# Mutating a nanobody against GTP cyclohydrolase 1

The target is GTP cyclohydrolase 1 from Actinomycetota.

Target sequence: MYAEIFGGVEQNPAEELEVTFEAGHDEMVMVRDIPLYSACEHHLTPFIGKAHVAYIPNDDGRITGLSKLARVVDGFAKRPQVQERLTTQVADAIESILQPRGVLVVVEAEHLCMSMRGVRKPGTLTVTSAVRGLFRDDPRTRAEGMAFIHGR

Starting nanobody, numbered sequentially along the chain: DVQLVESGGGLVQPGGSLRLSCAASGRTDELESMGWFRQAPGKAREFVVAIFWFGITVDAVSLEGRFTISRDNAKNTVYLQINSLRPEDTAVYYCASGVGGSGGNPRRPDYYDYWGQGTLVTVSS

Computed backbone of the complex, before any changes:
Amino acid sequence: MYAEIFGGVEQNPAEELEVTFEAGHDEMVMVRDIPLYSACEHHLTPFIGKAHVAYIPNDDGRITGLSKLARVVDGFAKRPQVQERLTTQVADAIESILQPRGVLVVVEAEHLCMSMRGVRKPGTLTVTSAVRGLFRDDPRTRAEGMAFIHGR
Amino acid sequence: DVQLVESGGGLVQPGGSLRLSCAASGRTDELESMGWFRQAPGKAREFVVAIFWFGITVDAVSLEGRFTISRDNAKNTVYLQINSLRPEDTAVYYCASGVGGSGGNPRRPDYYDYWGQGTLVTVSS
């Protein structure tokens, strides 16, 4: 049976999206464990995992409606994809929408094509990241973002 | 190439409402966003509102929510609903679309790759 490859799409993401962190020298807003379901454009087979998204608001104090981050991820995931491109597209879109001081996007996913059609490597997670602004330019900020993703 | 055609402009009374349409044709499968700008005589082109293909919108704060964008994905058409029209809303309204990519600010005209011809909205007493 081909399993349904749907991450926790029926969860209430708004409660998981309403977390504001103060990290390093600036406020950081992060949403962890956004369910990710997409399809590999080369094999049209699923890859499933999680996305973690953070940004640091600009001086205008603009913050997102918290479901907006999850919708950006879902929007790009709902088309044939390459995981690294998906990660970059999400980061660029958040930058455009919010004009933040920094963006951090991490995607970790299992690719079923690796499990089904070649050398079988069950349970292998492919991890990709994209950083913008302070997350790119300030190693402390980046390290704190990564620590929050891991749940320290 | 992408072609954008605005429609729905015209003469309306203050306090009224108007709905503009922008139909996109051509190579539309790569478009990531569509937006509305306006230009009153003698003024710079002003950002009104934009929508990404996944439904998220970006609004101009100064317009107080009187302008609402929506999208019909099946028709590659966006709509601009303008409510509580005021004389200062008189302008040529332009539709714009962009393919996205490298990040950027949808509130700025240089974010967009394609532009329509504009449709005139006149609000008169």

All structures and outcomes here are computed, not measured.

## Trial 1: F52Y and S102G

Our model estimates that F52Y and S102G together boost binding. In the binder's CDR2, Phe52 rests against target Ile97. The pose shifts, and Tyr52 also reaches target Phe76 and Ala93. In CDR3, Gly102 gives up serine's faint contact with target Asp92 and Glu95.

Binder Trp53 gains a hydrogen bond to the backbone of target Gly75, and binder Asn105 and Arg107 gain bonds to target Ser96, while some other contacts lapse. Broader hydrophobic packing may explain the gain, but neither mutation can be credited alone. The pair is carried forward in the incumbent, the best design so far.

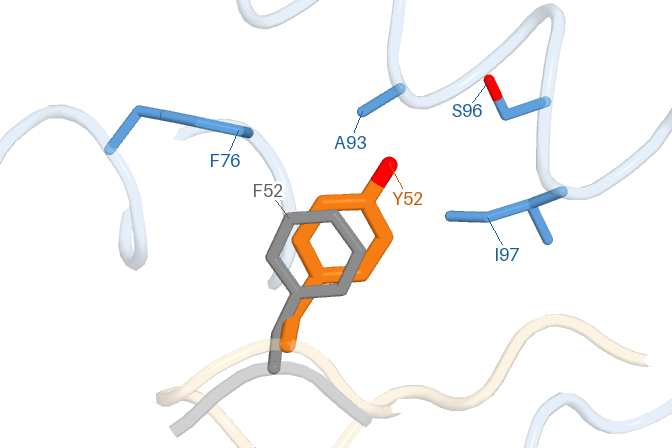
F52Y with target Phe76, Ala93, Ser96 and Ile97 in blue, the old side chain in gray laid onto the new pose, and the new one in orange. Each close-up shows one of several predicted models, with close polar atoms joined by dashes; the text follows the consensus of the predictions, so the two can differ.

## Trial 2: L31R and P106R

The L31R and P106R mutant is predicted to be strongly affinity-reducing. In the incumbent, the backbone of Leu31 in CDR1 hydrogen-bonds to target Arg79, and binder Pro106 lies against target Ser96. The variant cannot be placed reliably. Positive charge near target Arg79 and the loss of proline's rigidity are both plausible causes.

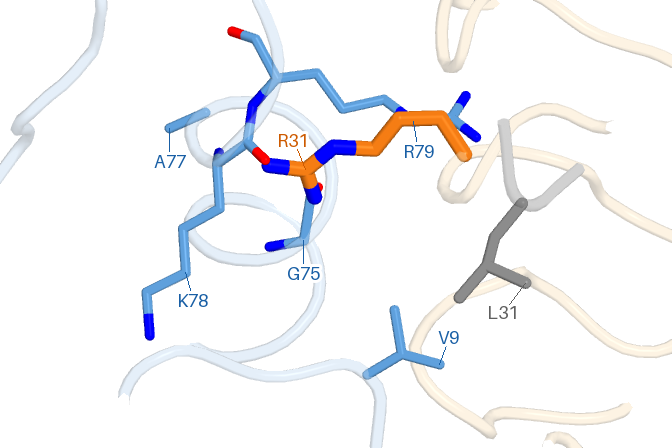
L31R laid onto the earlier pose, near target Gly75, Ala77, Lys78 and Arg79.

## Trial 3: Y52F and V99T

Y52F with V99T is expected to leave the binder far less able to bind. The first mutation removes the hydroxyl from the ring lying against target Phe76, Ala93 and Ile97. The second adds a hydroxyl where binder Val99 grazes target Arg79. No dependable pose emerges, and the two effects cannot be separated.

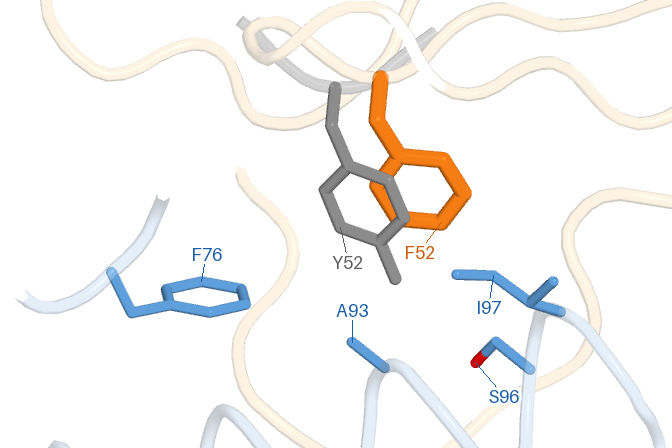
Y52F with target Phe76, Ala93, Ser96 and Ile97.

## Trial 4: G104I

Our model estimates that G104I diminishes binding. Binder Gly104 brushes target Asp92 and Ser96. Isoleucine also reaches target Phe76 and Ala93, but all these contacts are light. Glycine allows backbone shapes that a branched residue resists, so the mutation may strain CDR3 for little packing in return.

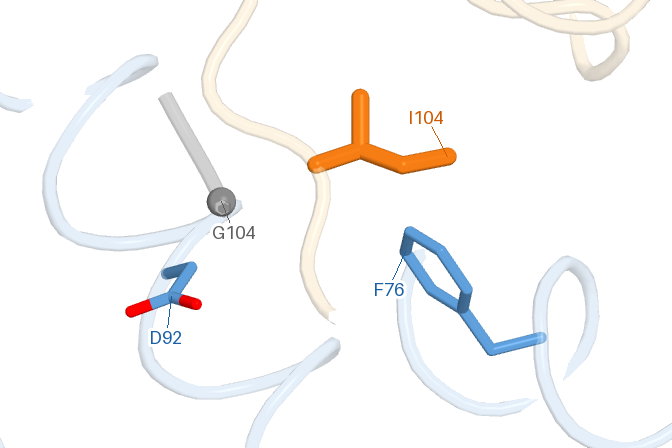
G104I with target Phe76 and Asp92.

## Trial 5: G104T

For G104T, the predicted classification is strongly affinity-reducing. Threonine could in principle hydrogen-bond to target Asp92 or Ser96, yet the variant finds no convincing placement. Polar and hydrophobic replacements both lose, which suggests that this binder position needs glycine's small size or flexibility.

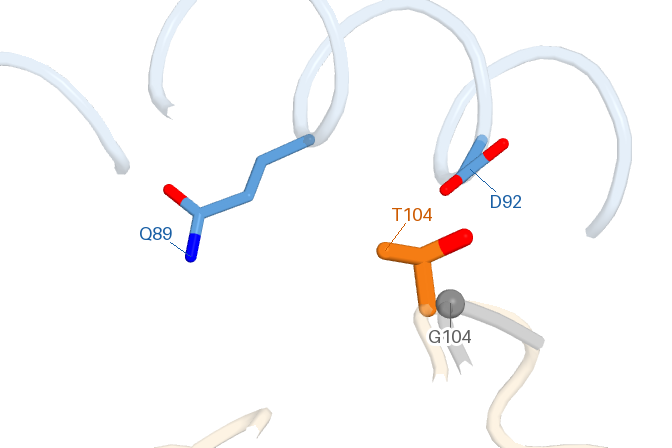
G104T laid onto the earlier pose, near target Gln89 and Asp92.

## Trial 6: F54L and G104H

The F54L and G104H variant is predicted to be much less able to bind. Binder Phe54 covers Val72, Gly75 and Phe76 on a target helix, where glycine leaves room for a flat ring. Leucine may cover that patch poorly, and histidine may crowd CDR3. Without a reliable pose, either or both could be responsible.

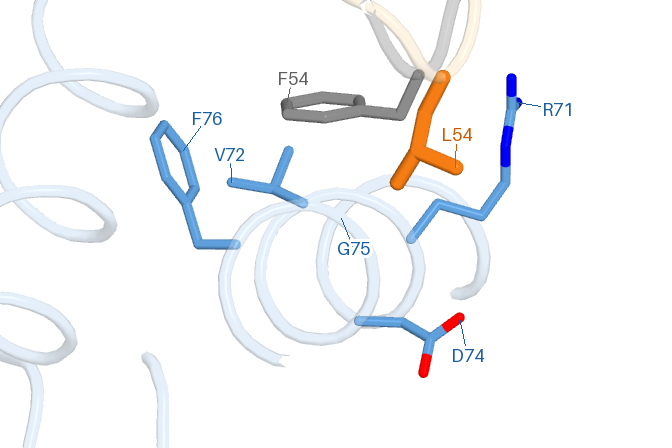
F54L laid onto the earlier pose, near target Arg71, Val72, Gly75 and Phe76.

## Trial 7: F54Y

Our model estimates that F54Y sharply diminishes binding. It adds only a hydroxyl to the ring facing target Val72, Gly75 and Phe76, yet the binder's placement becomes uncertain. The patch may offer that group neither room nor a hydrogen-bond partner.

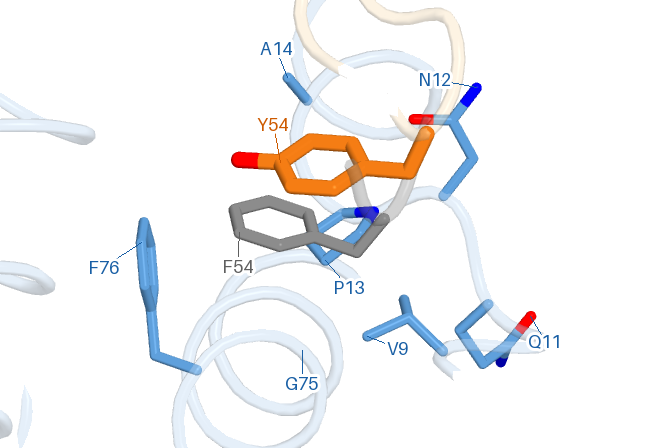
F54Y with target residues including Val9, Gln11, Gly75 and Phe76.

## Trial 8: F54W

F54W is computed to be strongly affinity-reducing. Tryptophan keeps an aromatic surface for target Val72, Gly75 and Phe76, but no trustworthy pose results. Together with F54Y, this suggests that the site depends on phenylalanine's particular size and shape.

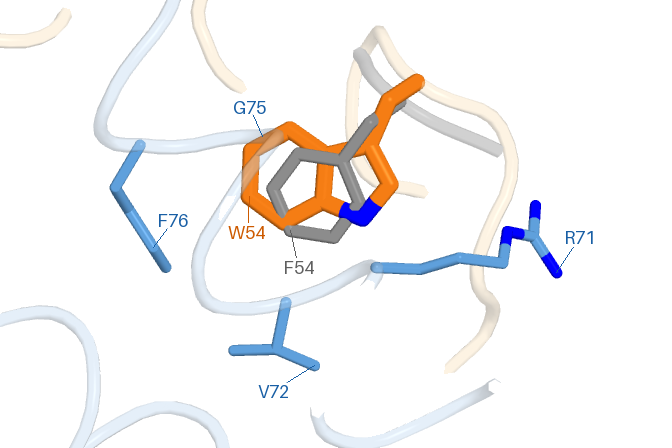
F54W with target Arg71, Val72, Gly75 and Phe76.

## Trial 9: V99Q

V99Q is expected to leave the binder far less able to bind. Valine's light touch on target Arg79 disappears, and glutamine finds no lasting partner. In the shifted pose, the backbones of binder Gly100 and Gly101 hydrogen-bond to that arginine, while binder Tyr52 loses its packing against target Phe76. The new bonds apparently do not make up for the disturbed fit.

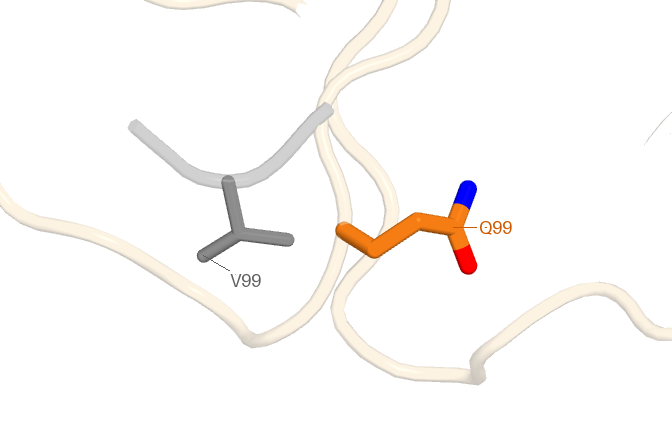
V99Q with the old binder laid onto the new pose and no target residue close enough to draw.

## Trial 10: F54Q and V99Y

Our model estimates that F54Q with V99Y greatly diminishes binding. A polar amide replaces the ring on target Val72, Gly75 and Phe76, and a bulky ring replaces the valine near target Arg79. Either could upset the fit, and the pose is too uncertain to tell which.

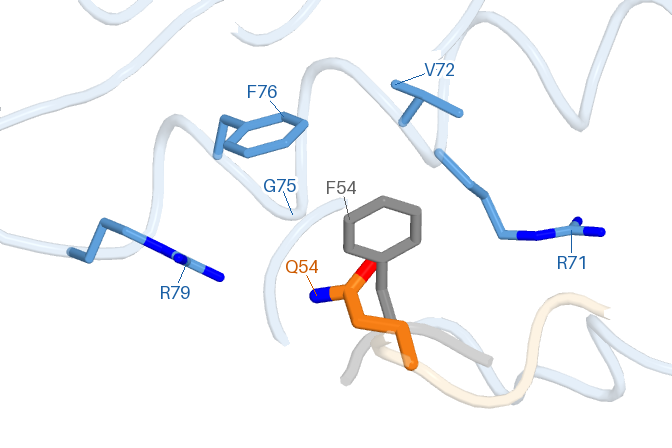
F54Q with target Arg71, Val72, Gly75, Phe76 and Arg79.

## Trial 11: Y52E

The prediction classes Y52E as strongly affinity-reducing. Tyrosine's packing against target Phe76, Ala93 and Ile97 is lost, and the binder takes a different pose in which Glu52 only skims target Val127. A charged carboxylate is probably too costly to bury in the original hydrophobic patch.

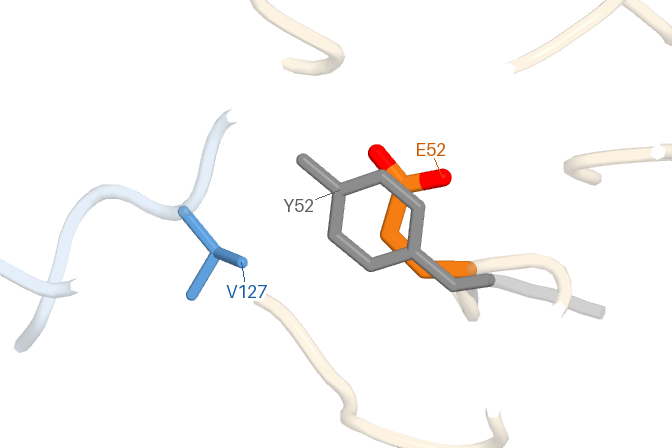
Y52E near target Val127, with the old binder laid onto the new pose.

## Trial 12: G104L and P106G

The G104L and P106G variant is predicted to be much less able to bind. Both binder positions lie by target Ser96 in the incumbent, whereas the variant has no reliable placement. Adding bulk at one and removing rigidity at the other may reshape CDR3.

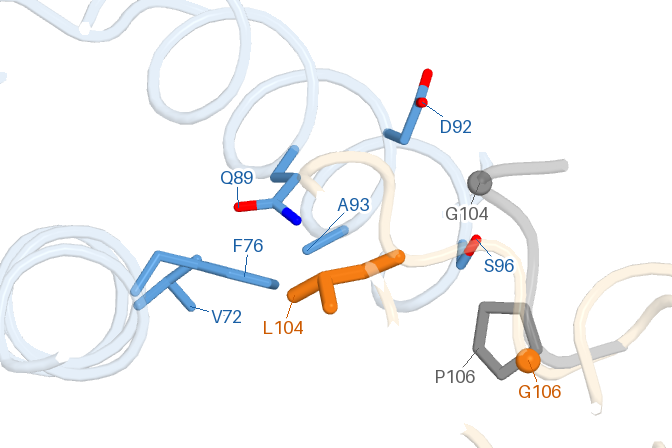
G104L and P106G laid onto the earlier pose, near target Phe76, Asp92, Ala93 and Ser96.

## Trial 13: V99D

Our model estimates that V99D boosts binding. Like valine, Asp99 of the binder only grazes target Arg79. Contacts rearrange around target Ser96: binder Tyr52 gains a hydrogen bond and Arg107 gains packing, while binder Asn105 loses its bond and Pro106 loosens.

Aspartate may be attracted to the target arginine, although no salt bridge is evident. That would fit the earlier variants, since threonine, glutamine and tyrosine lack its negative charge. V99D joins F52Y and S102G in the new incumbent.

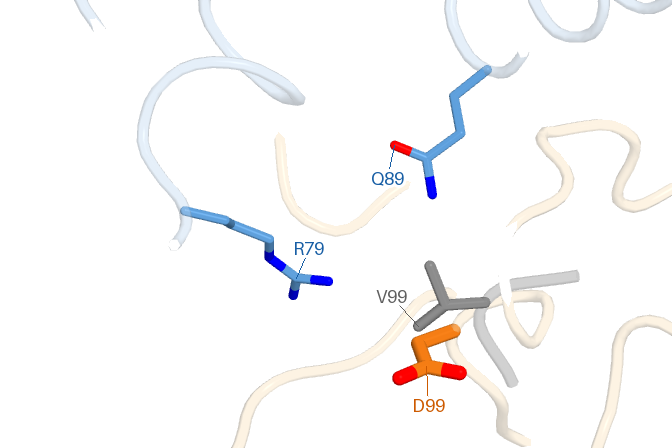
V99D with target Arg79 and Gln89.

## Trial 14: G103E and R107K

The G103E and R107K mutant is modelled as strongly affinity-reducing. Binder Arg107 lies against target Ser96 and Gln99 and hydrogen-bonds to both, despite the like charge of target Arg62 nearby. Binder Gly103 lightly meets target Gln89 and Asp92.

Neither replacement holds a stable contact. Lysine lacks arginine's broad hydrogen-bonding group, and glutamate may be repelled by target Asp92, so either could contribute.

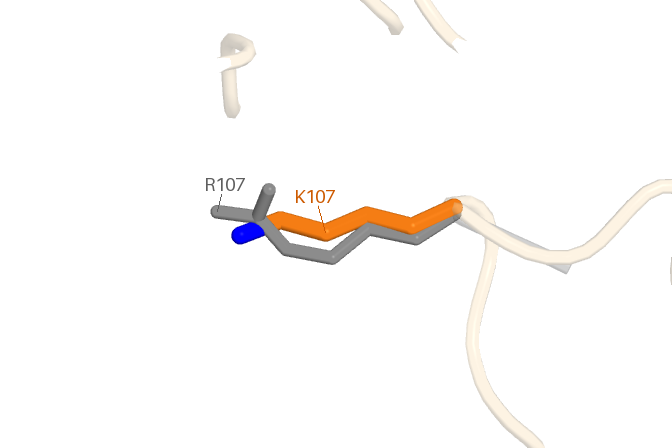
R107K with the old binder laid onto the new pose and no target residue close enough to draw.

## Trial 15: P106Q

P106Q is expected to leave the binder far less able to bind. The incumbent's Pro106 only brushes target Ser96, so direct contact does not explain why the variant lacks a dependable pose. Proline may instead hold CDR3 in shape.

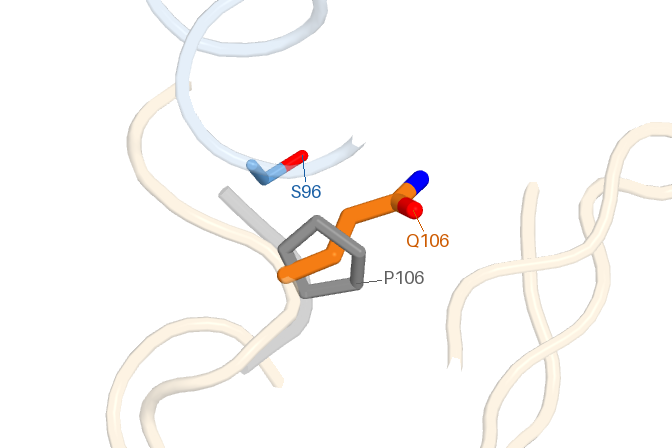
P106Q laid onto the earlier pose, near target Ser96.

## Trial 16: G103E

Our model estimates that G103E alone sharply diminishes binding. Glycine's light contacts with target Gln89 and Asp92 give way to a faint one with target Arg71. Binder Tyr52 loses its hydrogen bond to target Ser96, and binder Arg107 no longer sits near target Arg62.

Charge repulsion or lost flexibility may displace the loop. Because G103E suffices for a large predicted loss, the effect of R107K alone remains unknown.

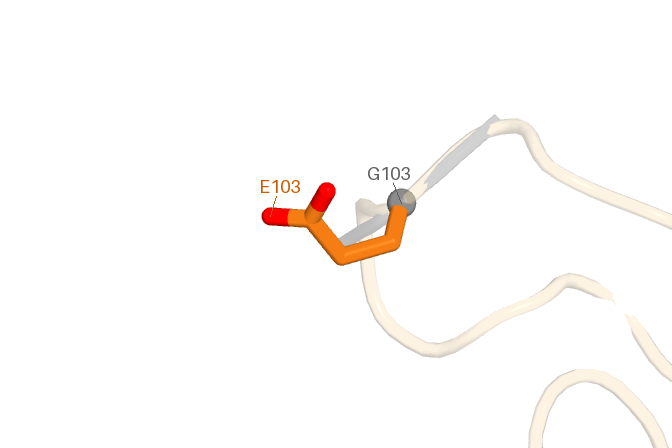
G103E with the old binder laid onto the new pose and no target residue close enough to draw.

## What this target wants from a binder

The best design is the incumbent from trial 13. It carries F52Y, V99D and S102G and is predicted to bind far better than the start, with a confidently modelled interface.

Final sequence: DVQLVESGGGLVQPGGSLRLSCAASGRTDELESMGWFRQAPGKAREFVVAIYWFGITVDAVSLEGRFTISRDNAKNTVYLQINSLRPEDTAVYYCASGDGGGGGNPRRPDYYDYWGQGTLVTVSS

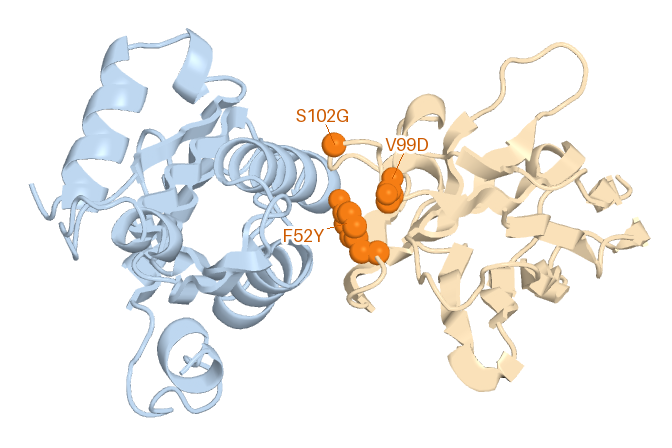
The final complex, with the target pale blue, the binder pale orange, and F52Y, V99D and S102G as orange spheres.

The predictions favor an aromatic, hydrophobic CDR2 against the target's helices. Binder Tyr52 covers target Phe76, Ala93 and Ile97 and hydrogen-bonds to Ser96. Binder Trp53 lies on target Gly75, Phe76 and Arg79, and binder Phe54 fits over target Val72, Gly75 and Phe76. The binder's aliphatic Ile56 and Val58 add packing around target Ile97, although they, like Trp53, are never varied.

In CDR3, the predictions favor aspartate at 99 near target Arg79, glycines at 102 to 104, and proline at 106. In the final model, the backbone of binder Gly104 hydrogen-bonds to target Asp92, binder Asn105 rests on target Ser96, and binder Arg107 engages target Ser96 and Gln99.

They argue against glutamate at binder positions 52 or 103, larger rings at 54, glutamine at 99 or 106, and branched side chains at 104. Even CDR3 residues with little direct contact can be costly to replace, probably because they set the shape of the loop.